The target was a glutamine amidotransferase domain-containing protein from the FCB group of bacteria. Its sequence was: MAVFPGGFPRVLILDYSVDRSEGPLFSKYVPSGSEAIVSSVFSGDGIPSASSFSHVMHTGSSLSICVDADFVPEAAGIVEECVGLGIPQVGVCYGHQLLCRALLGPEAVGRCPEGIEAGWMDVDMMGSGLKIPGASGRVRVLQSHFDRVEAVPAGAEIVASNGHTRIQAFVDGSRRLMGFQFHPEFDREDGNNMFRRDRELLEVNGIDVDEVLAGGPSIDTGAVFFGYFFGGRWFHR

The site consisted mainly of loops and a helical stretch. The binder was a nanobody, starting from: QVQLQESGGGLVQAGGSLRLSCAVSGINFKFLQMYWYRQAPGKQRELVAIIDSRDGTNYADSAKGRFTISRDNTKNTVYLQMDNLKPEDTAVYYCNAVDWTGQYWGQGTQVTVSS

Backbone model:
Amino acid sequence: MAVFPGGFPRVLILDYSVDRSEGPLFSKYVPSGSEAIVSSVFSGDGIPSASSFSHVMHTGSSLSICVDADFVPEAAGIVEECVGLGIPQVGVCYGHQLLCRALLGPEAVGRCPEGIEAGWMDVDMMGSGLKIPGASGRVRVLQSHFDRVEAVPAGAEIVASNGHTRIQAFVDGSRRLMGFQFHPEFDREDGNNMFRRDRELLEVNGIDVDEVLAGGPSIDTGAVFFGYFFGGRWFHR
Amino acid sequence: QVQLQESGGGLVQAGGSLRLSCAVSGINFKFLQMYWYRQAPGKQRELVAIIDSRDGTNYADSAKGRFTISRDNTKNTVYLQMDNLKPEDTAVYYCNAVDWTGQYWGQGTQVTVSS
Repeated sequence: MAVFPGGFPRVLILDYSVDRSEGPLFSKYVPSGSEAIVSSVFSGDGIPSASSFSHVMHTGSSLSICVDADFVPEAAGIVEECVGLGIPQVGVCYGHQLLCRALLGPEAVGRCPEGIEAGWMDVDMMGSGLKIPGASGRVRVLQSHFDRVEAVPAGAEIVASNGHTRIQAFVDGSRRLMGFQFHPEFDREDGNNMFRRDRELLEVNGIDVDEVLAGGPSIDTGAVFFGYFFGGRWFHR
Repeated sequence: QVQLQESGGGLVQAGGSLRLSCAVSGINFKFLQMYWYRQAPGKQRELVAIIDSRDGTNYADSAKGRFTISRDNTKNTVYLQMDNLKPEDTAVYYCNAVDWTGQYWGQGTQVTVSS
């Protein structure tokens, strides 16, 4: 756990979801004894300065990272502020893409040329990702994305991949960044509820939803992946 | 051949109202995320409002409480109801549609608010 001024950890959760549903899912994984502050990028109050937080989490969104939204420059500013202050950050799906776009520009992200990846899908852990406690070499995770990361910052390590998307996760120990294209925050029930809600969209994209609903994650992905993020052994001190 | 056609712009006095429409063809409308943007002369284009495929909405601060985005999937149309208009709302308003196939823009409609 990183030490910060002012005592116990305070975690900023930047919620990029249009319906504001993602922030509460992330709050479940903030360590006990920590304060979680959920801030929607759609609220009128702007994005808080990172300087009073020990960690920042960037949620997913139904928005495309390839579409310019008014909050993107401000969010990119927070990403850069955190890097400068040494505040660890994790991004999930949209947030994963935002980290890379903020640091490398729009060319670091793009639309998936293979189309949507959606369902309970396998990713192959690699490199230092094989050291994540509770994650074996192949992990089944929730996927739901039309965009992906095409490039990570120089010196970052790709720690998960699959046939659809080369960069499924990355770790940058020097900038204290971690990103996941998949969604660790959904358990089987929450994930399958999302797939039922999206049935028609998935079926027009050729996905057999009944087959998806029979699946689920291979591990407690939220506990495993967010536990690794908060554990702090993945970055330089 | 995806087409987005805005309409409903025009000249209105401060405090007045306008309703913009954006009719969409050539794509399955019910899966679209729909956006309204605006661009005033000499300024960068800015987001005004979002409605996703599930009728979830969000607004820029300048629009909150005055503007309402809505959609009618039977008419393949998104709307922006603009109330209590101010001279600073003067801009070309663009609709924008996004789904897994890409991003699509309309040509824009001029809104002019006089004092």

Residues were numbered sequentially along each chain, not by an antibody scheme. All structures and changes in binding were computed, not measured.

In the starting model, the binder's F31 and W100 lay against a hydrophobic patch comprising target F146, L201 and V204. Nearby, binder K30 and R54 formed salt bridges with target E200 and D198, respectively. On the loops, binder I50 covered target F42 and L63, while binder V98 and Q103 met target V67.

Replacing Q with F at position 103, in CDR3, made predicted binding stronger. The glutamine had rested only on target V67, whereas the phenylalanine also reached C66 and R111. Its flat, nonpolar ring plausibly covered this surface more fully. The variant became the current lead.

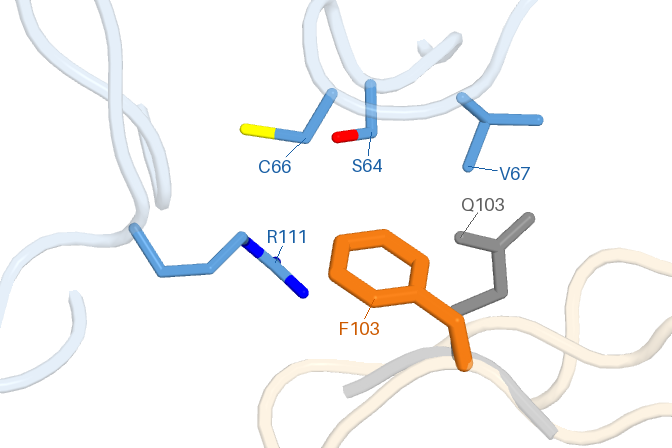
Q to F at position 103 is shown with target S64, C66, V67 and R111, with the old side chain gray, the new one orange and target residues blue. Throughout, dashed lines are the polar contacts of just the one model drawn; the text counts only contacts that most of the models share.

The next variant paired N to G at position 58 with Y to H at position 59, both in CDR2: predicted binding improved. The asparagine had leaned on target F42, while the glycine only grazed V18 and F42. The tyrosine had lacked a steady partner, and the histidine just brushed target F42. These contacts did not explain the gain, and neither replacement could be credited alone. Both were carried forward.

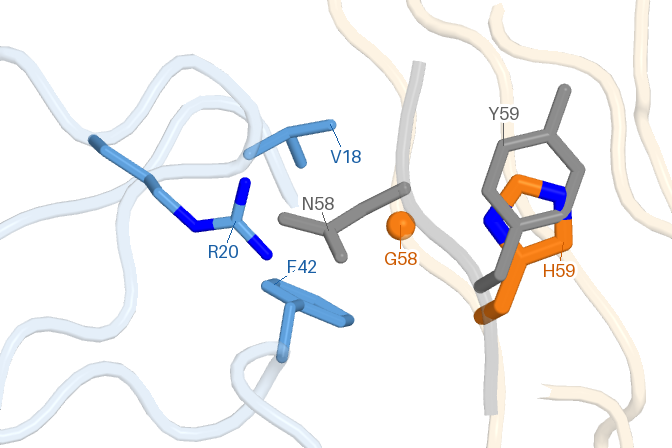
N to G at position 58 and Y to H at position 59 are shown with target V18, R20 and F42.

S to R at position 53, in CDR2, merited a look: it improved modelled binding. The serine had made no lasting contact, but the arginine reached target L201, and binder Q33 gained a hydrogen bond and packing with target S62. A long, positive side chain probably suited a helix where leucine sat among acidic residues. R53 joined the current lead.

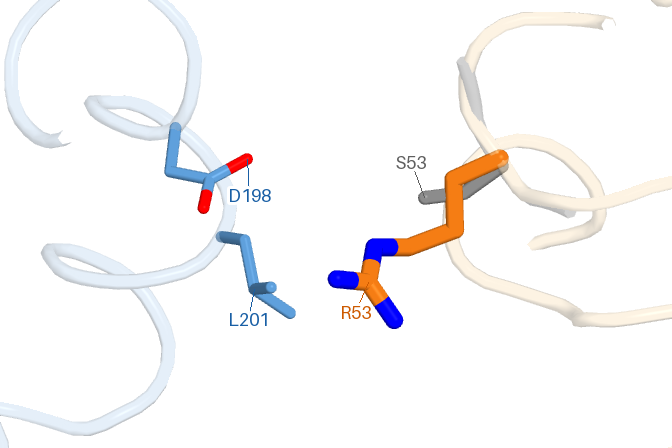
S to R at position 53 is shown with target D198 and L201.

For W to V at position 100, in CDR3, the call was that predicted binding went down. The tryptophan had spanned target F146, L201, V204 and N205, and the valine kept only F146. Although hydrophobic, it seemed too short to bridge loop and helix. A new hydrogen bond from binder D52 to target S62 evidently did not compensate, and W100 stayed.

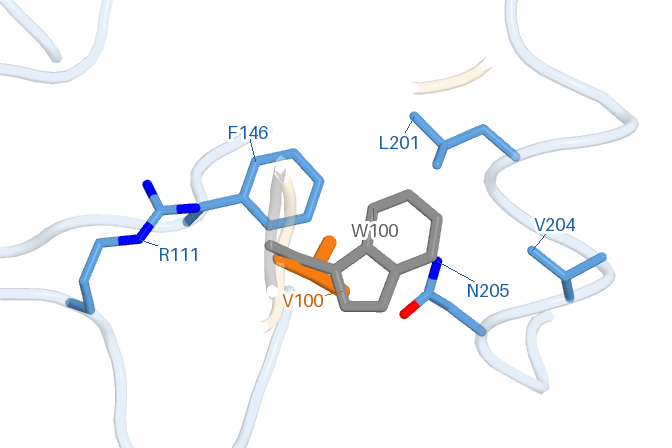
W to V at position 100 is shown with target F146, L201, V204 and N205.

Changing Q to N at position 33, in CDR1, made computed binding stronger. The asparagine kept the hydrogen bond to the backbone of target S62 but gave up the glutamine's other hydrogen bonding and packing there. Binder D52 took up both roles, suggesting that the shorter amide left room for it. The replacement was kept.

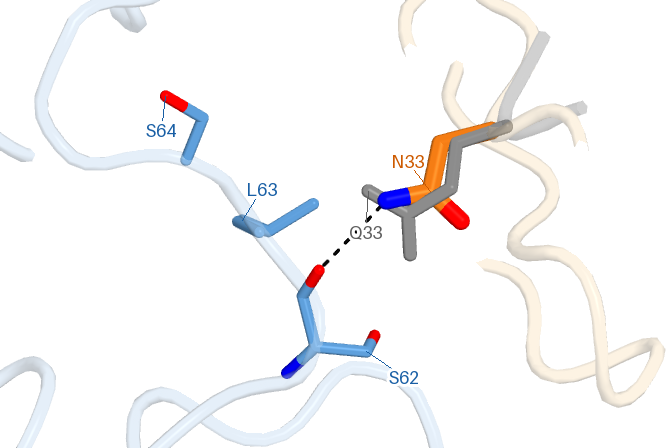
Q to N at position 33 is shown with target S62, L63 and S64.

Next came G to E at position 58, in CDR2: predicted binding worsened. Where the glycine had skimmed target V18 and F42, the glutamate pressed against both and formed a salt bridge with target R20. However, binder I50 lost target V18, and binder K64 moved its hydrogen bond from the backbone of target S43 to that of F42. Those shifts, or the cost of partly burying a charge, may have outweighed the new contacts. G58 remained.

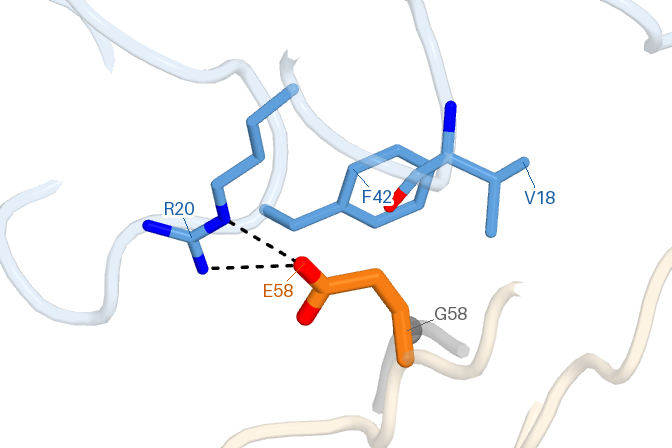
G to E at position 58 is shown with target V18, R20 and F42.

V to D at position 98, in CDR3, was worth noting for leaving predicted binding about the same. The valine's packing against target V67 gave way to a salt bridge with target R111. Among other shifts, binder Y37 lost its hydrogen bond to the backbone of target D68, and binder W100 lost target V204. Gains and losses apparently cancelled, and the current lead stood.

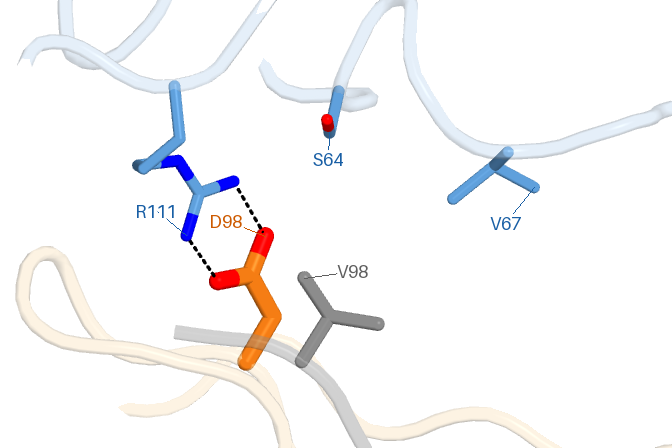
V to D at position 98 is shown with target S64, V67 and R111.

For R to Y at position 54 together with W to V at position 100, the computed verdict was that binding fell sharply. In CDR2, the tyrosine traded the salt bridge to target D198 for a hydrogen bond, lay against target S62, R197 and D198, and removed a positive charge close to R197. The valine again held only target F146. Losing the salt bridge and the large ring together probably weakened the hold on the helix, though the tyrosine was never tested alone. Neither was kept.

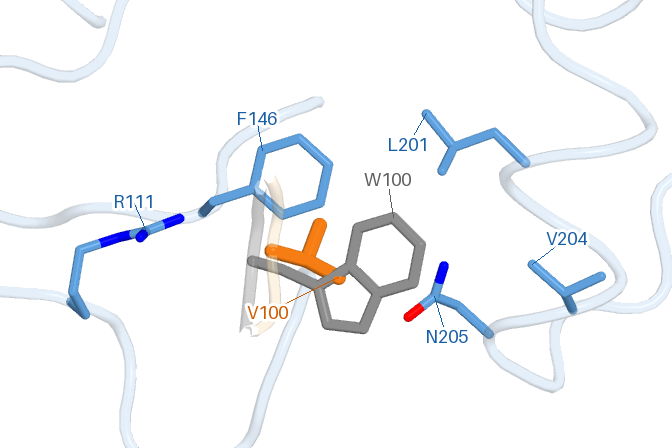
W to V at position 100 is shown with target R111, F146, L201, V204 and N205.

On its own, W to V at position 100 made the current lead's predicted binding weaker. Packing against target L201, V204 and N205 disappeared, as did a hydrogen bond to N205, leaving F146. The drop was smaller than in the preceding pair, suggesting that the tyrosine had added a cost. The tryptophan was retained.

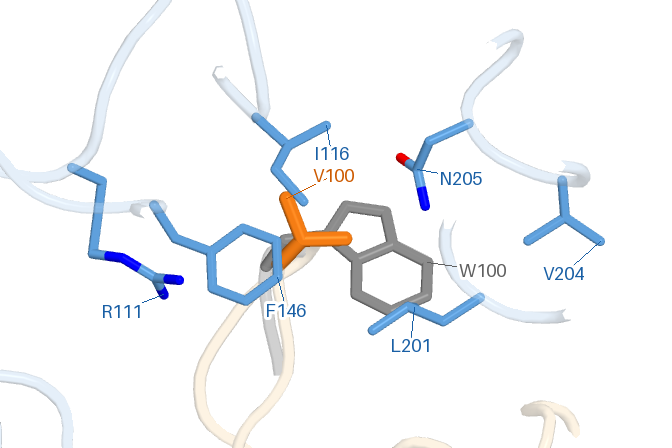
W to V at position 100 is shown with target I116, F146, L201, V204 and N205.

W to V at position 100 was then combined with T to V at position 101: modelled binding worsened greatly. Binder V100 lost the helix contacts, kept target F146 and made a backbone hydrogen bond to target R111. Next to it in CDR3, the threonine had no steady contact, and its replacement only brushed R111. The contacts did not account for the deeper loss, and the pair was dropped.

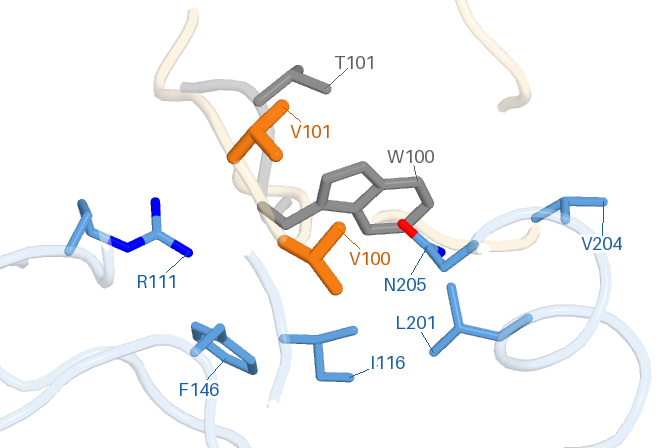
W to V at position 100 and T to V at position 101 are shown with target R111, F146, L201 and N205.

W to V at position 100 with F to Q at position 103 deserved a look, as it greatly impaired predicted binding. The valine retained only target F146, while the glutamine lost target C66 and R111 and scarcely reached V67. Removing both rings presumably loosened CDR3 at two separate places. The current lead was unchanged.

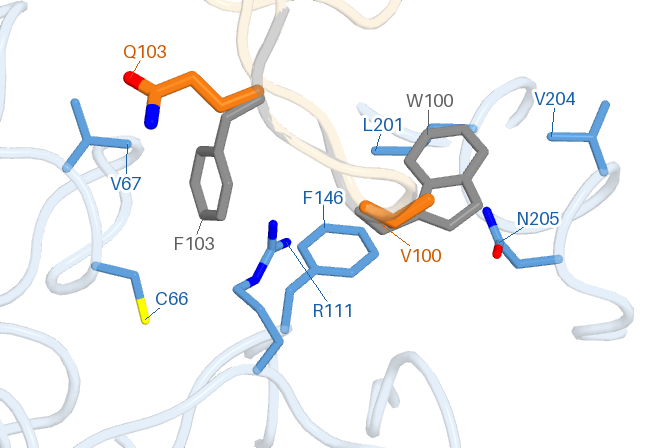
W to V at position 100 and F to Q at position 103 are shown with target C66, V67, R111, F146 and L201.

The call for T to F at position 57, in CDR2, was that predicted binding stayed roughly flat. The threonine had grazed target V18, and the phenylalanine did no more than graze V18 and R20. The ring seemed to find no surface to settle on, and it was not adopted.

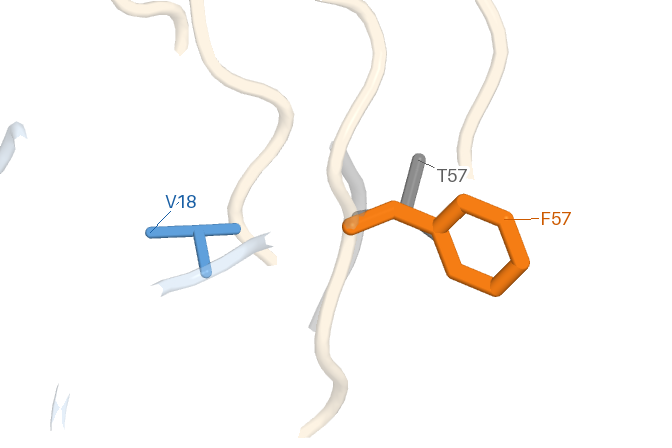
T to F at position 57 is shown with target V18.

Replacing G with R at position 102, in CDR3, made computed binding far weaker. Both residues made only glancing contact with target R111. Binder W100, however, lost target V204 and N205 while gaining a backbone hydrogen bond to R111. The glycine may have allowed a loop shape that seated the tryptophan, and a positive charge near R111 may also have been unfavorable. G102 stayed.

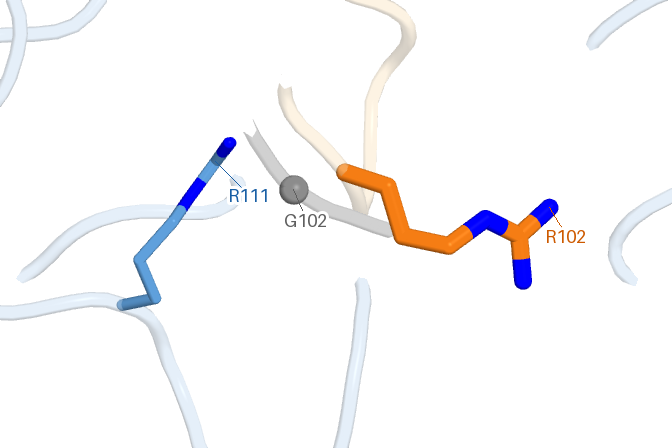
G to R at position 102 is shown with target R111.

The reversal of F to Q at position 103 was examined alone: predicted binding roughly held. Packing on target C66, V67 and R111 shrank to a light touch on V67, and binder Y35 and L47 lost target V67 and A69, respectively. A new salt bridge from binder K64 to target D45 and a backbone hydrogen bond from binder W100 to target R111 may have compensated. The phenylalanine was retained, although its benefit appeared to depend on the surrounding sequence.

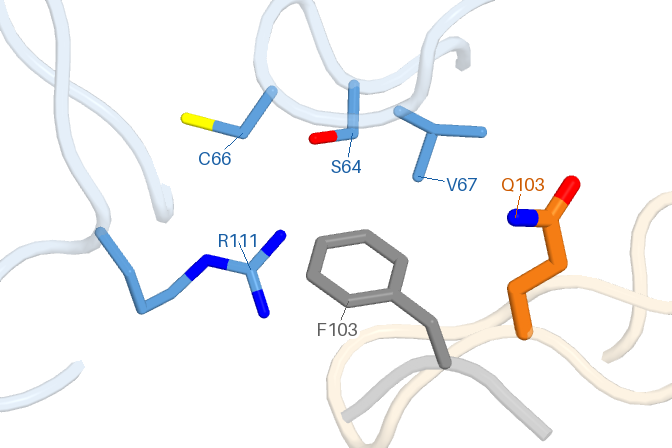
F to Q at position 103 is shown with target S64, C66, V67 and R111.

G to I at position 56, in CDR2, was worth noting because it severely impaired modelled binding. The isoleucine sat against target V18 and D19, which the glycine had hardly reached, but binder D52 lost its packing on target V18 and S62 and its hydrogen bond to S62. The branched side chain probably crowded or reshaped the turn, and it was discarded.

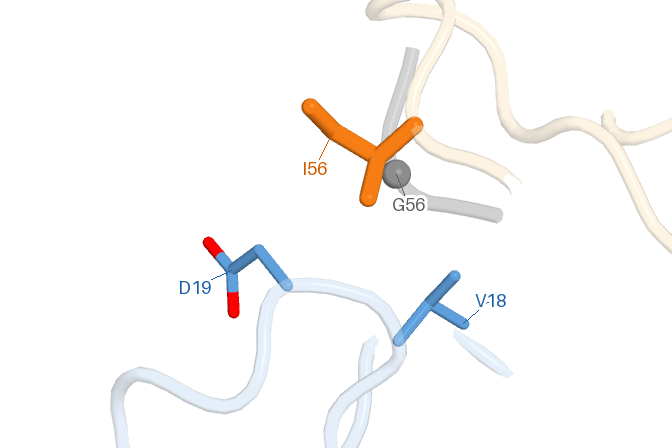
G to I at position 56 is shown with target V18 and D19.

For G to A at position 58, the verdict was that predicted binding stayed about level. The alanine rested on target F42, in place of the glycine's faint contacts with V18 and F42. A methyl group seemed tolerable where the larger, charged glutamate had not been, but it brought no clear gain, so the glycine remained.

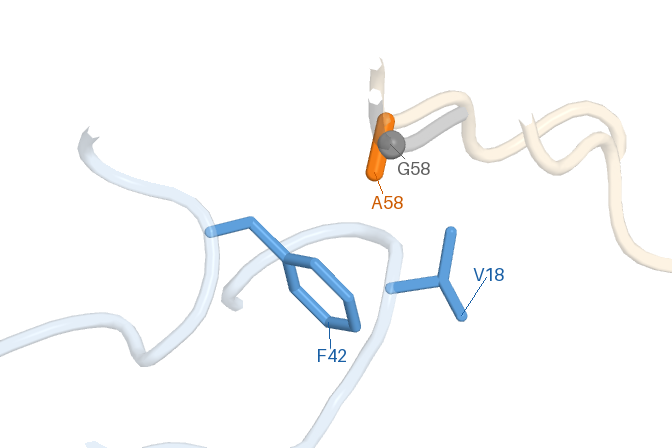
G to A at position 58 is shown with target V18 and F42.

The best design carried Q to N at position 33, S to R at 53, N to G at 58, Y to H at 59 and Q to F at 103. It was predicted to bind far better than the start, and its interface was modelled with confidence. Its sequence was: QVQLQESGGGLVQAGGSLRLSCAVSGINFKFLNMYWYRQAPGKQRELVAIIDRRDGTGHADSAKGRFTISRDNTKNTVYLQMDNLKPEDTAVYYCNAVDWTGFYWGQGTQVTVSS

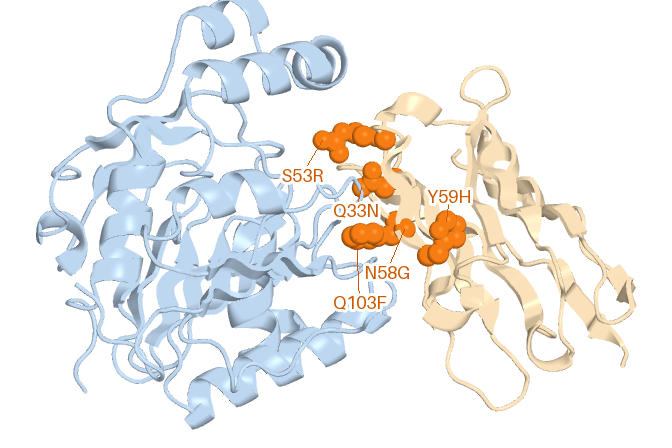
The whole final complex is shown with the target pale blue, the binder pale orange and the side chains that differ from the start as orange spheres.

Overall, the predictions favored a binder that covered the target's hydrophobic patches and paired with the acidic residues beside them. At the target helix, this meant the binder's large W100 ring alongside F31, with positive side chains at positions 30, 53 and 54 meeting target E200 and D198. At the target loops, it meant nonpolar packing from binder Y35 and I50, a short amide at position 33 sharing target S62 with binder D52, and an aromatic ring at position 103, which helped in some settings. Glycine was preferred at binder positions 56 and 102, and glycine or alanine at 58, while positions 57 and 98 tolerated the replacements tried.

The predictions disfavored shrinking binder position 100 to valine, placing glutamate at 58 and adding bulk at 56 or 102. At those last three positions, the larger side chain came at the expense of contacts that other binder residues were already making.